The target is the HicB-like antitoxin of toxin-antitoxin system domain-containing protein from Eubacteriales, or possibly one domain of it.

Target sequence: MSLRFEEFLSPLPTGGLEGEIKVGIRVQVHEDTEDGGFYAVTPDVPGCASRGSTKEEAVENFKEAIRFFLIENAH

Starting antibody Fv, numbered sequentially along each chain: VH: EVQLLQSGAELVRPGALVKLSCKASGFTYSDYVIHWVKQRPEQGLEWFGWINMDNGNSIYDPKFQGKASITADTSSNTAYLQLSSLTSEDTAVYYCAGLDVPNLRIGYWGQGTSVTVSS VL: DVLMTQTPLSLPVSLGDQASISCRSSQSLLYKNTIEMLEWYLQKPGQSPKLLIYKVSHRASGVPDRFSGSGSGTDFTLKISRVEAEDLGVYYCFQLSKLPSTFGGGTKLEIK

Folding the sequences together gives this model.
Amino acid sequence: MSLRFEEFLSPLPTGGLEGEIKVGIRVQVHEDTEDGGFYAVTPDVPGCASRGSTKEEAVENFKEAIRFFLIENAH
Amino acid sequence: EVQLLQSGAELVRPGALVKLSCKASGFTYSDYVIHWVKQRPEQGLEWFGWINMDNGNSIYDPKFQGKASITADTSSNTAYLQLSSLTSEDTAVYYCAGLDVPNLRIGYWGQGTSVTVSS
Amino acid sequence: DVLMTQTPLSLPVSLGDQASISCRSSQSLLYKNTIEMLEWYLQKPGQSPKLLIYKVSHRASGVPDRFSGSGSGTDFTLKISRVEAEDLGVYYCFQLSKLPSTFGGGTKLEIK
């Protein structure tokens, strides 16, 4: 899996670094005309899809799904 | 209408390298994924991996990561499967298949490319 | 890897019979609010696989309504209510819910 990382790092008094490393995952939300409601997908991880009754719920469920998917496939 | 056109049959020697192509047409935008699938003679189907045709990112079945290289030329809508260090176990038909991301289905298959590794 | 076990390996039928093919995954394909990415394919001799069912139970365009898919979690079933000659061939289940994606071993539907 090829992920893009962004670094937000600042110097420490000891000469080291601290901050955040971020990864972005592009999400698409579509209306599910077959089953009703909405679903969230990403072409970056094509097996990871989630549903919700609203667009916002589909995105929240997607966050949980993608976290689980990445943990399960981190080998 | 979506179509996947694969390159022609290959007859190669053991230890050689071959590069197969899969040209996509009819997708309305770049939000699709190409999967590669192997089928040995009189055997079942085996998934190798996929590639995001928009950004070229790929995922492999770990068992094939040293054998197979999946790449794309996004300007020509063409995906490639390169197979290295060929043996008789690589003799198979290789299919490309398109995943329609908005509809969550692999609905489009190429005609297959036959690769024969002669000993 | 998720192992997809199909039964039976061979299914001899008479035309007009109902046929039922089982696909069992070694791990659940269901996780909370995710969509189960389970598909069924028919492959006839010398042809590419053709999609019949996606997302467990949705028929692909042009697939007759005598085909139906069902199941959840680890147990999935494809049913053909009245087998016709054009239905003969090898049926595969396929999961894209977990990496690596995996096919079942196939079920040959044939005339007895």
């Amino acid at each position: 899996m090829s992920l893009r990382f962004e670094e937000f790092l600042s110097p420490l008094p000891t000469g080291g670094l601290e901050g955040e490393i971020k990864v972005g995952i592009r999400v698409q939300v579509h209306e599910d005309t077959e089953d009703g409601g909405f679903y969230a997908v990403t072409p970056d991880v094509p097996g990871c899809a989630s549903r919700g009754s609203t667009k916002e719920e589909a995105v929240e469920n997607f966050k949980e799904a993608i976290r689980f998917f990445l943990i399960e496939n981190a080998h | 209408e979506v179509q996947l056109l694969q390159s022609g049959a290959e007859l190669v020697r053991p230890g050689a390298l071959v590069k197969l192509s899969c040209k996509a047409s009819g997708f309305t935008y770049s939000d699709y994924v190409i999967h590669w699938v192997k089928q040995r003679p009189e055997q079942g189907l085996e998934w190798f991996g996929w590639i995001n045709m928009d950004n070229g990112n790929s995922i492999y079945d770990p068992k094939f990561q040293g054998k197979a290289s999946i790449t794309a030329d996004t300007s020509s809508n063409t995906a490639y499967l390169q197979l290295s260090s060929l043996t008789s176990e690589d003799t198979a038909v290789y299919y490309c298949a398109g995943l329609d991301v908005p509809n969550l289905r692999i609905g489009y298959w190429g005609q297959g490319t036959s690769v024969t590794v002669s000993s | 890897d998720v192992l997809m076990t199909q039964t039976p390996l061979s299914l001899p039928v008479s035309l007009g019979d109902q046929a039922s093919i089982s696909c069992r995954s070694s791990q659940s394909l269901l996780y909370k609010n995710t969509i189960e990415m389970l598909e069924w394919y028919l492959q006839k001799p010398g042809q590419s696989p053709k999609l019949l069912i996606y997302k467990v139970s949705h028929r692909a365009s042009g697939v007759p309504d005598r085909f139906s898919g069902s199941g959840s979690g680890t147990d999935f079933t494809l049913k053909i209510s009245r087998v016709e000659a054009e239905d003969l061939g090898v049926y595969y289940c396929f999961q894209l819910s977990k990496l690596p994606s995996t096919f079942g071993g196939g079920t040959k539907l044939e005339i007895k």

All structures and effects on binding described here are computed, not measured.

Candidate 1: What happens with heavy-chain Ser58→Thr and light-chain Tyr31→Arg/Ser97→Asn? Tyr31, in CDR-L1, hydrogen-bonds to target Glu64 and rests against Phe68; the serines only graze the target.

Result: The candidate ranks better than the starting design and becomes the reference. Arg31 keeps the Phe68 contact, but target Glu64 loses its bonds to this position and to light-chain Lys32. Heavy-chain Asn57 gains a hydrogen bond to target Asp44. No single mutation can be credited.

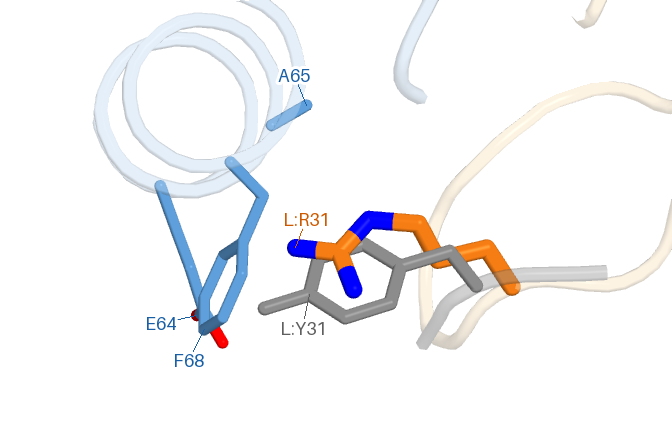
Light-chain Tyr31→Arg near target Glu64 and Phe68, with the old side chain gray, the new one orange and target residues blue. Each close-up shows one of several predicted models, with close polar atoms joined by dashes; the text counts only contacts that most of the models share.

Candidate 2: How does light-chain Ile35→Gln fare? This CDR-L1 isoleucine lies against target Tyr39, Ala49 and Arg51, and its backbone pairs with that of Ala49.

Result: Predicted affinity falls. Glutamine keeps the backbone bond and hydrogen-bonds to Arg51, but loses Tyr39. A polar contact seems a poor exchange for nonpolar packing on these strands.

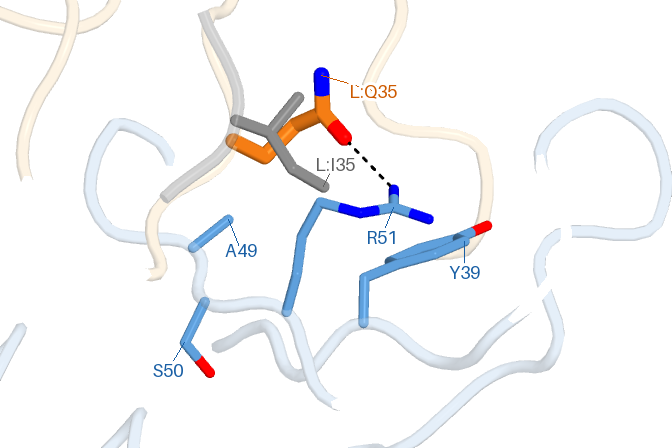
Light-chain Ile35→Gln beside target Tyr39, Ala49 and Arg51.

Candidate 3: What about heavy-chain Thr58→Ser with light-chain His58→Asn? The threonine brushes target Met1 and Ser2; the CDR-L2 histidine contacts target Glu34 and hydrogen-bonds to Asp35.

Result: The calculation disfavors the pair. Serine forms a backbone bond with Ser2, but asparagine loses Asp35, and light-chain Tyr54 and Lys55 lose their bonds to Glu34. A looser hold on this acidic loop is the likely cost.

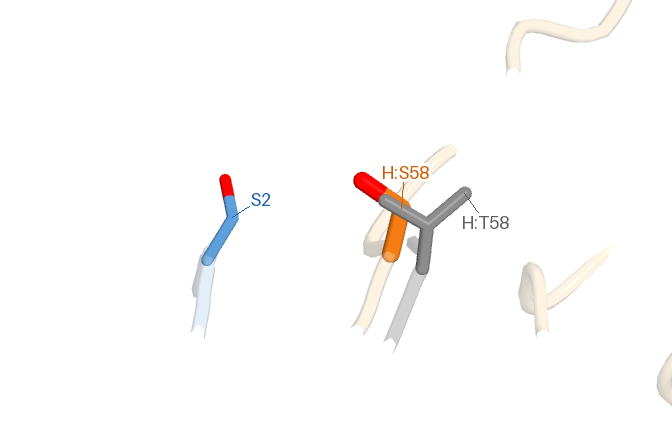
Heavy-chain Thr58→Ser beside target Ser2.

Candidate 4: What follows from heavy-chain Ile59→Leu/Leu99→Phe/Leu104→Tyr? Ile59 touches target Met1. In CDR-H3, Leu99 meets target Pro46, and Leu104 covers target Tyr39, Val41 and Ala49.

Result: This ranks worse. Tyr104 hydrogen-bonds to the target backbone but leaves Tyr39, while heavy-chain Asn52 and Asn57 lose their bonds to target Asp44. The bulkier rings may displace neighboring loops.

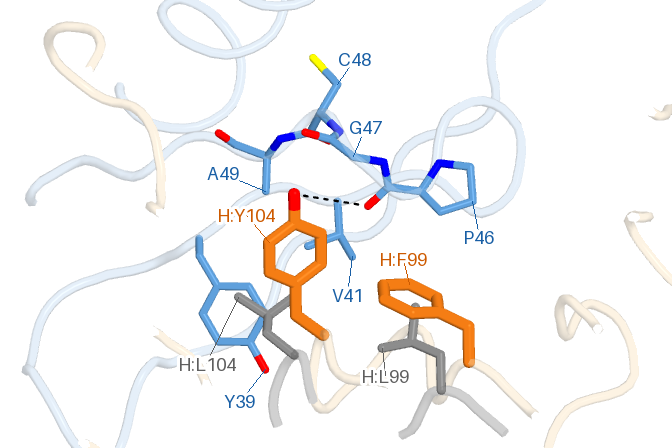
Heavy-chain Leu99→Phe/Leu104→Tyr among target Tyr39, Val41, Pro46 and Ala49.

Candidate 5: How do heavy-chain Ile59→Val and light-chain Leu96→Ile compare with the reference? Ile59, in CDR-H2, sits against target Met1; Leu96, in CDR-L3, skims target Gly47.

Result: Predicted affinity is essentially unchanged, and the reference stays. Both replacements remain aliphatic and make similar contacts, which probably explains the tolerance.

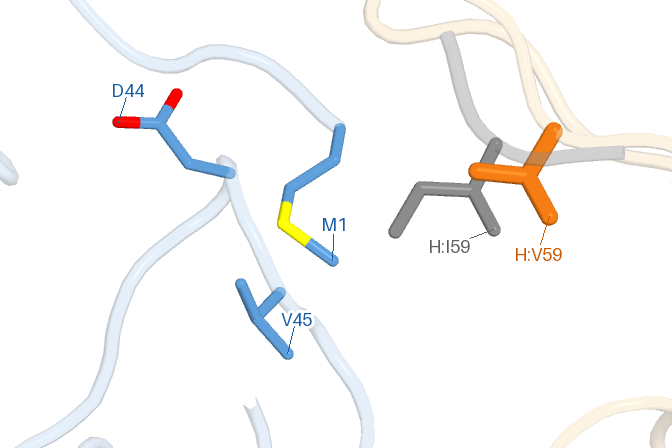
Heavy-chain Ile59→Val near target Met1, Asp44 and Val45.

Candidate 6: What does light-chain Ile35→Pro/Leu99→Gly do? Ile35 packs against the target strands and bonds to Ala49 there, while Leu99, in CDR-L3, meets Phe69 and Asn73 on the target helix.

Result: The predicted effect is negative. Proline, lacking an amide hydrogen, loses the backbone bond and retains only target Tyr39. Glycine makes no lasting contact. Either loss could be responsible.

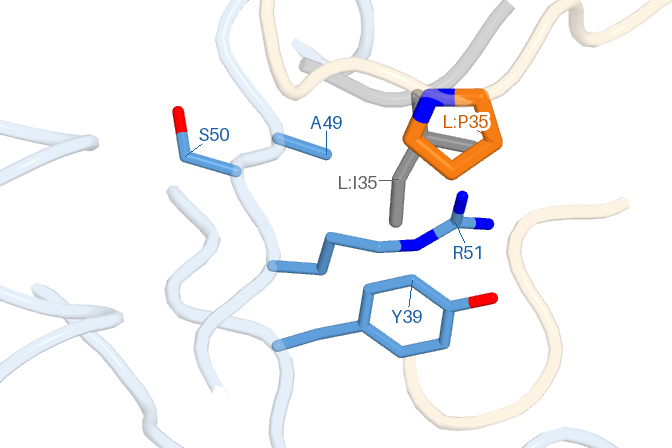
Light-chain Ile35→Pro beside target Tyr39, Ala49 and Arg51.

Candidate 7: Where does light-chain Arg31→His/Asn97→Glu rank? Arg31 leans on target Phe68, and Asn97 just reaches target Gly47.

Result: It ranks far worse, although the contacts look the same and do not explain the drop. One possibility is that removing positive charge and adding negative charge is costly near target Glu64 and Glu72.

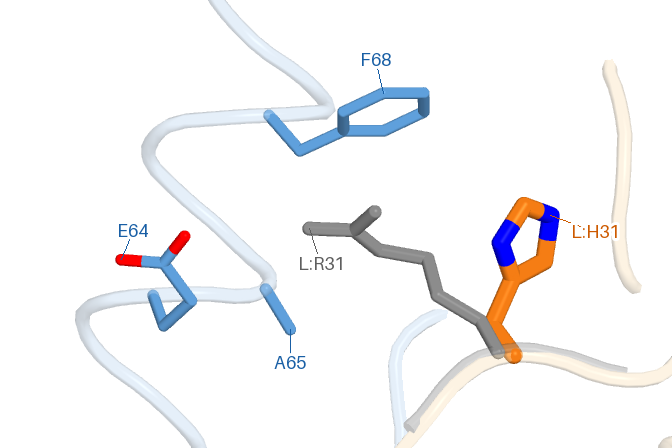
Light-chain Arg31→His near target Glu64, Ala65 and Phe68.

Candidate 8: What is the effect of light-chain Ile35→Ala alone, at the position facing target Tyr39, Ala49 and Arg51?

Result: Predicted affinity falls sharply. The complex cannot be modelled reliably, so the new contacts are unknown. A methyl group is probably too small to fill isoleucine's place.

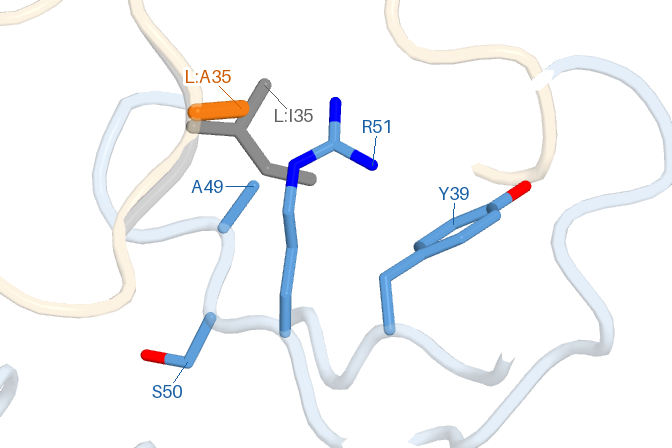
Light-chain Ile35→Ala with target Tyr39, Ala49 and Arg51.

Candidate 9: What happens when heavy-chain Asn57→Gln joins light-chain Ile35→Pro/Tyr54→Lys? Asn57 hydrogen-bonds to target Asp44, Ile35 to the backbone of target Ala49, and framework Tyr54 to target Glu34.

Result: The calculation strongly disfavors this candidate and finds no dependable binding arrangement. Disturbing separate patches at once may be the cause, but their shares cannot be told apart.

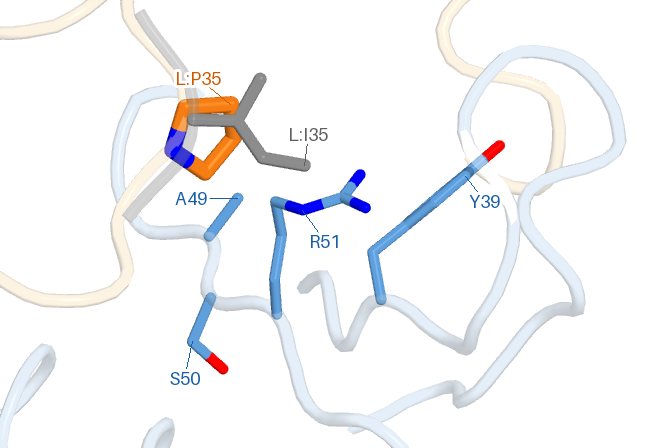
Light-chain Ile35→Pro with target Tyr39, Ala49, Ser50 and Arg51.

Candidate 10: How does light-chain Thr34→Trp perform? This CDR-L1 threonine makes only glancing contact with target Ala49, Ser50, Arg51 and Ala65.

Result: The predicted effect is about neutral, so the reference stands. Tryptophan reaches target Cys48, Ala65 and Phe69, while light-chain Met37 loses target Gly47. The gains may be offset by the cost of accommodating a large ring.

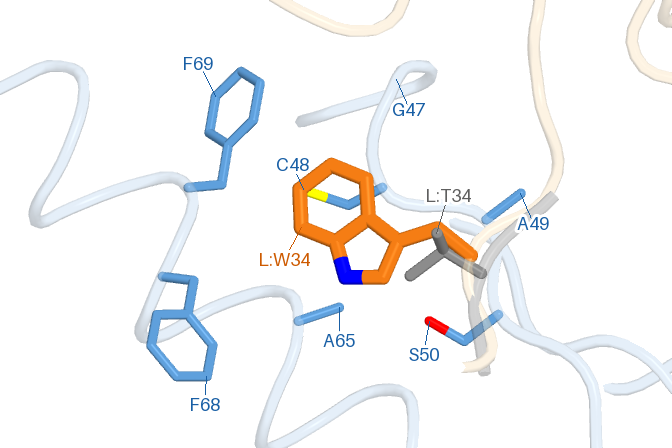
Light-chain Thr34→Trp among target Cys48, Ala65 and Phe69.

Candidate 11: What about heavy-chain Ile59→Ala with light-chain Lys98→Arg? Ile59 contacts target Met1, and Lys98, in CDR-L3, forms a salt bridge with target Glu72.

Result: The pair ranks about level with the reference and is not kept. Alanine still touches Met1, now joined by heavy-chain Trp50, whereas arginine only grazes Glu72. Neither the larger aliphatic side chain nor this salt bridge appears essential.

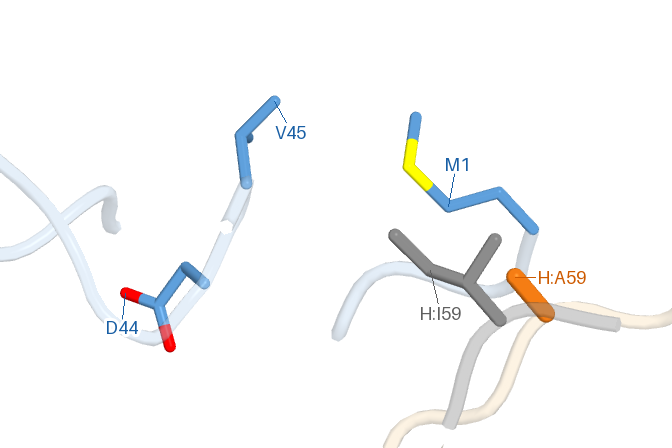
Heavy-chain Ile59→Ala near target Met1, Asp44 and Val45.

Candidate 12: What comes of heavy-chain Ile59→Leu and light-chain Ile35→Leu? The first isoleucine meets target Met1, the second target Tyr39, Ala49 and Arg51.

Result: Predicted affinity falls. Both leucines keep those contacts, but light-chain Asn33 and Tyr54 lose hydrogen bonds to target Asn61 and Glu34. Altered branching may shift the surrounding fit, though neither mutation is tested alone.

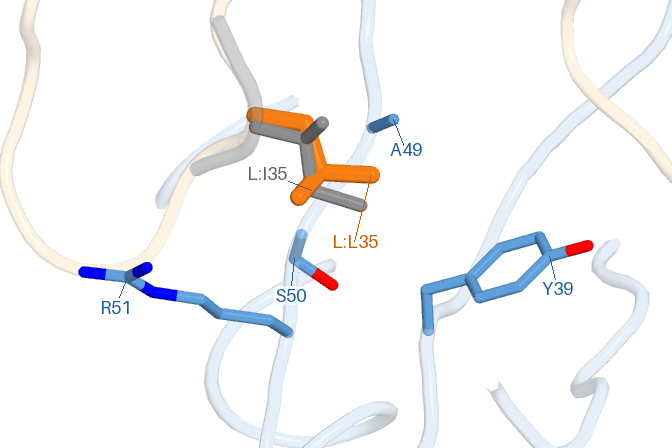
Light-chain Ile35→Leu beside target Tyr39, Ala49 and Arg51.

Candidate 13: How is heavy-chain Leu104→Asn judged? The leucine lies across target Tyr39, Val41 and Ala49.

Result: It is disfavored by the calculation. Asparagine keeps Val41 and bonds to the backbone of target Pro46, but gives up Tyr39 and Ala49. Heavy-chain Asn52 and Asn55 also lose their bonds to target Asp44. An amide probably suits this largely nonpolar patch less well.

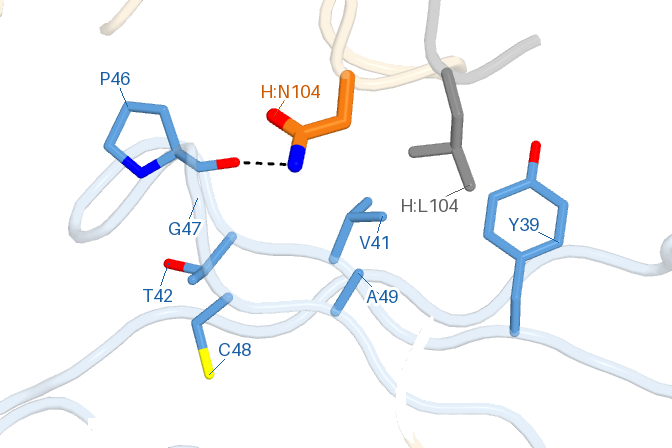
Heavy-chain Leu104→Asn among target Tyr39, Val41, Pro46 and Ala49.

Candidate 14: What does light-chain Thr34→Val do where threonine lightly touches target Ala49 through Arg51 and Ala65?

Result: Predicted affinity rises, and this becomes the reference. Valine settles against target Cys48, though light-chain Met37 again loses target Gly47. Tryptophan also reaches Cys48, so the advantage plausibly comes from replacing a hydroxyl with a methyl while keeping threonine's compact shape.

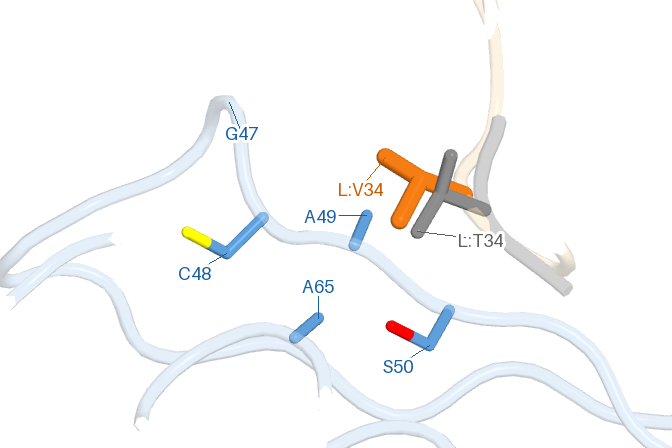
Light-chain Thr34→Val near target Cys48, Ala49 and Ala65.

Candidate 15: How does heavy-chain Tyr32→Leu/Leu99→Gln fare? Tyr32, in CDR-H1, has no persistent target contact; Leu99 rests on target Pro46.

Result: The calculation favors the pair, making it the new reference. Gln99 hydrogen-bonds to the Pro46 backbone, while Leu32 stays out of contact. Heavy-chain Val33 and light-chain Met37 and Leu96 gain packing on target Pro46 or Gly47, although heavy-chain Leu104 loses target Val41 and Ala49. Satisfying a backbone carbonyl may help, but Leu32 could contribute indirectly.

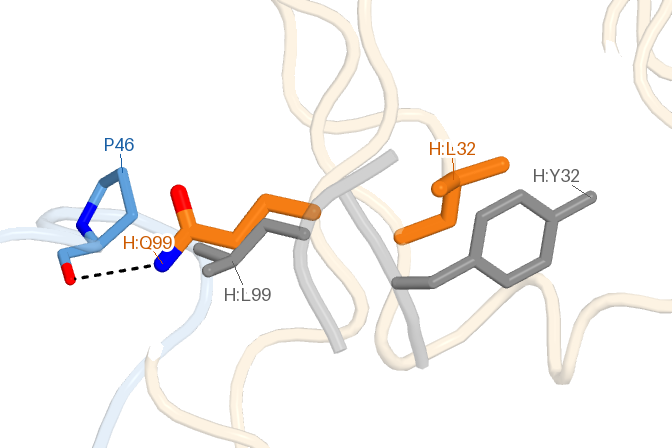
Heavy-chain Tyr32→Leu/Leu99→Gln with target Pro46.

Candidate 16: What follows from light-chain Tyr54→Met/Lys98→Asn? Tyr54 both lies against and hydrogen-bonds to target Glu34; Lys98 now only brushes target Glu72.

Result: The candidate ranks worse. Neither replacement holds a target contact. Losing tyrosine's ring and hydroxyl is the likelier cause, since the lysine was hardly engaged.

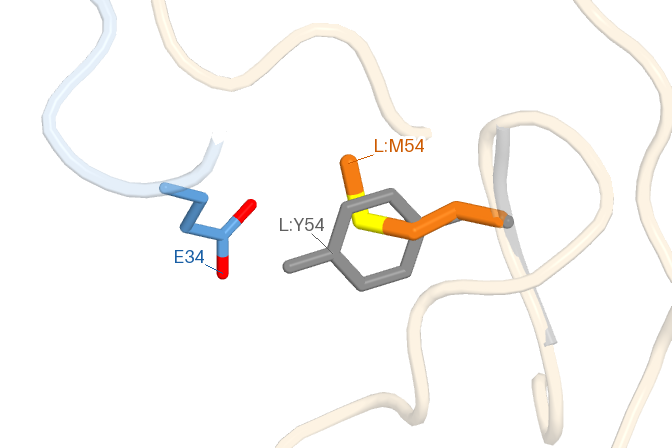
Light-chain Tyr54→Met beside target Glu34.

Candidate 17: What is the effect of heavy-chain Asp31→Trp/Leu104→Tyr? Asp31, in CDR-H1, hydrogen-bonds to target Gln28, and Leu104 touches target Tyr39.

Result: The predicted effect is negative. Tryptophan spreads over target Arg26 through Gln28 and Val41 through Pro43, without the hydrogen bond. Tyr104 keeps Tyr39, but light-chain Ile35 loses it. Broader contact apparently fails to repay these losses.

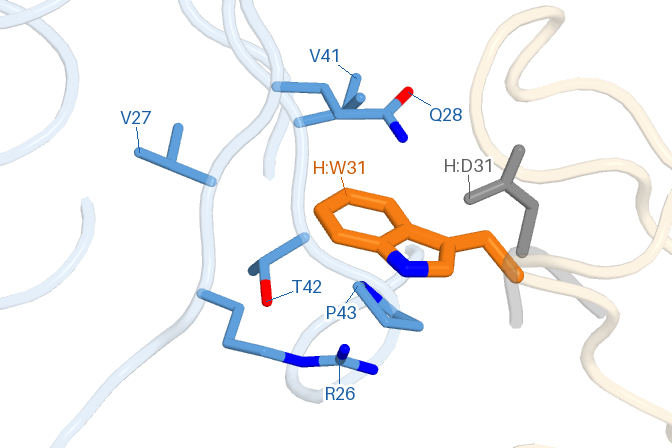
Heavy-chain Asp31→Trp near target Arg26, Gln28, Val41 and Pro43.

Candidate 15 is the best design overall and ranks far better than the start, with a confidently predicted interface. It carries heavy-chain Tyr32→Leu/Ser58→Thr/Leu99→Gln and light-chain Tyr31→Arg/Thr34→Val/Ser97→Asn.

Final sequence: VH: EVQLLQSGAELVRPGALVKLSCKASGFTYSDLVIHWVKQRPEQGLEWFGWINMDNGNTIYDPKFQGKASITADTSSNTAYLQLSSLTSEDTAVYYCAGQDVPNLRIGYWGQGTSVTVSS VL: DVLMTQTPLSLPVSLGDQASISCRSSQSLLRKNVIEMLEWYLQKPGQSPKLLIYKVSHRASGVPDRFSGSGSGTDFTLKISRVEAEDLGVYYCFQLNKLPSTFGGGTKLEIK

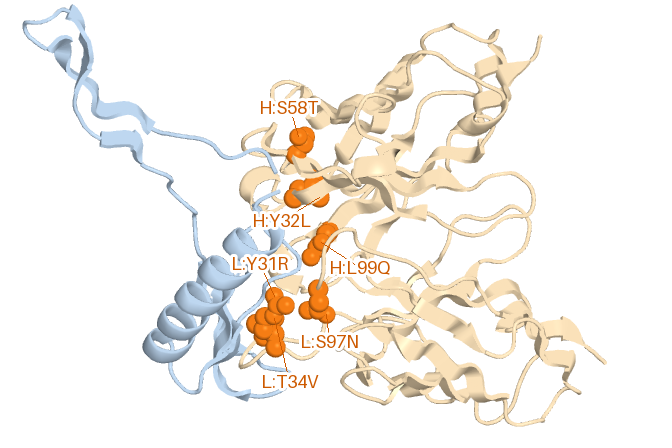
The whole final complex, with the target pale blue, the binder pale orange and side chains that differ from the start as orange spheres.

Against the target's strands, the predictions favor closely fitting aliphatic side chains: light-chain Ile35 with its backbone bond to target Ala49, compact light-chain Val34 near target Cys48, and heavy-chain Leu104 on target Tyr39.

Around these, they favor polar partners. Light-chain Tyr54, Lys55 and His58 hold the acidic loop around target Glu34. Heavy-chain Asn52, Asn55 and Asn57 bond to target Asp44, and heavy-chain Asp31 to target Gln28. Heavy-chain Gln99 bonds to the target backbone, and light-chain Arg31 forms a salt bridge with target Glu72 in the final model, though both arrived alongside other mutations. Heavy-chain position 59 appears to tolerate smaller nonpolar residues.

The calculations argue against alanine or glutamine at light-chain 35 and asparagine at heavy-chain 104. With less certainty, because the evidence comes from combined mutations, they also discourage proline or leucine at light-chain 35, aromatic rings at heavy-chain 31, 99 and 104, a more negative charge at light-chain 31 and 97, and removing the partners of target Glu34.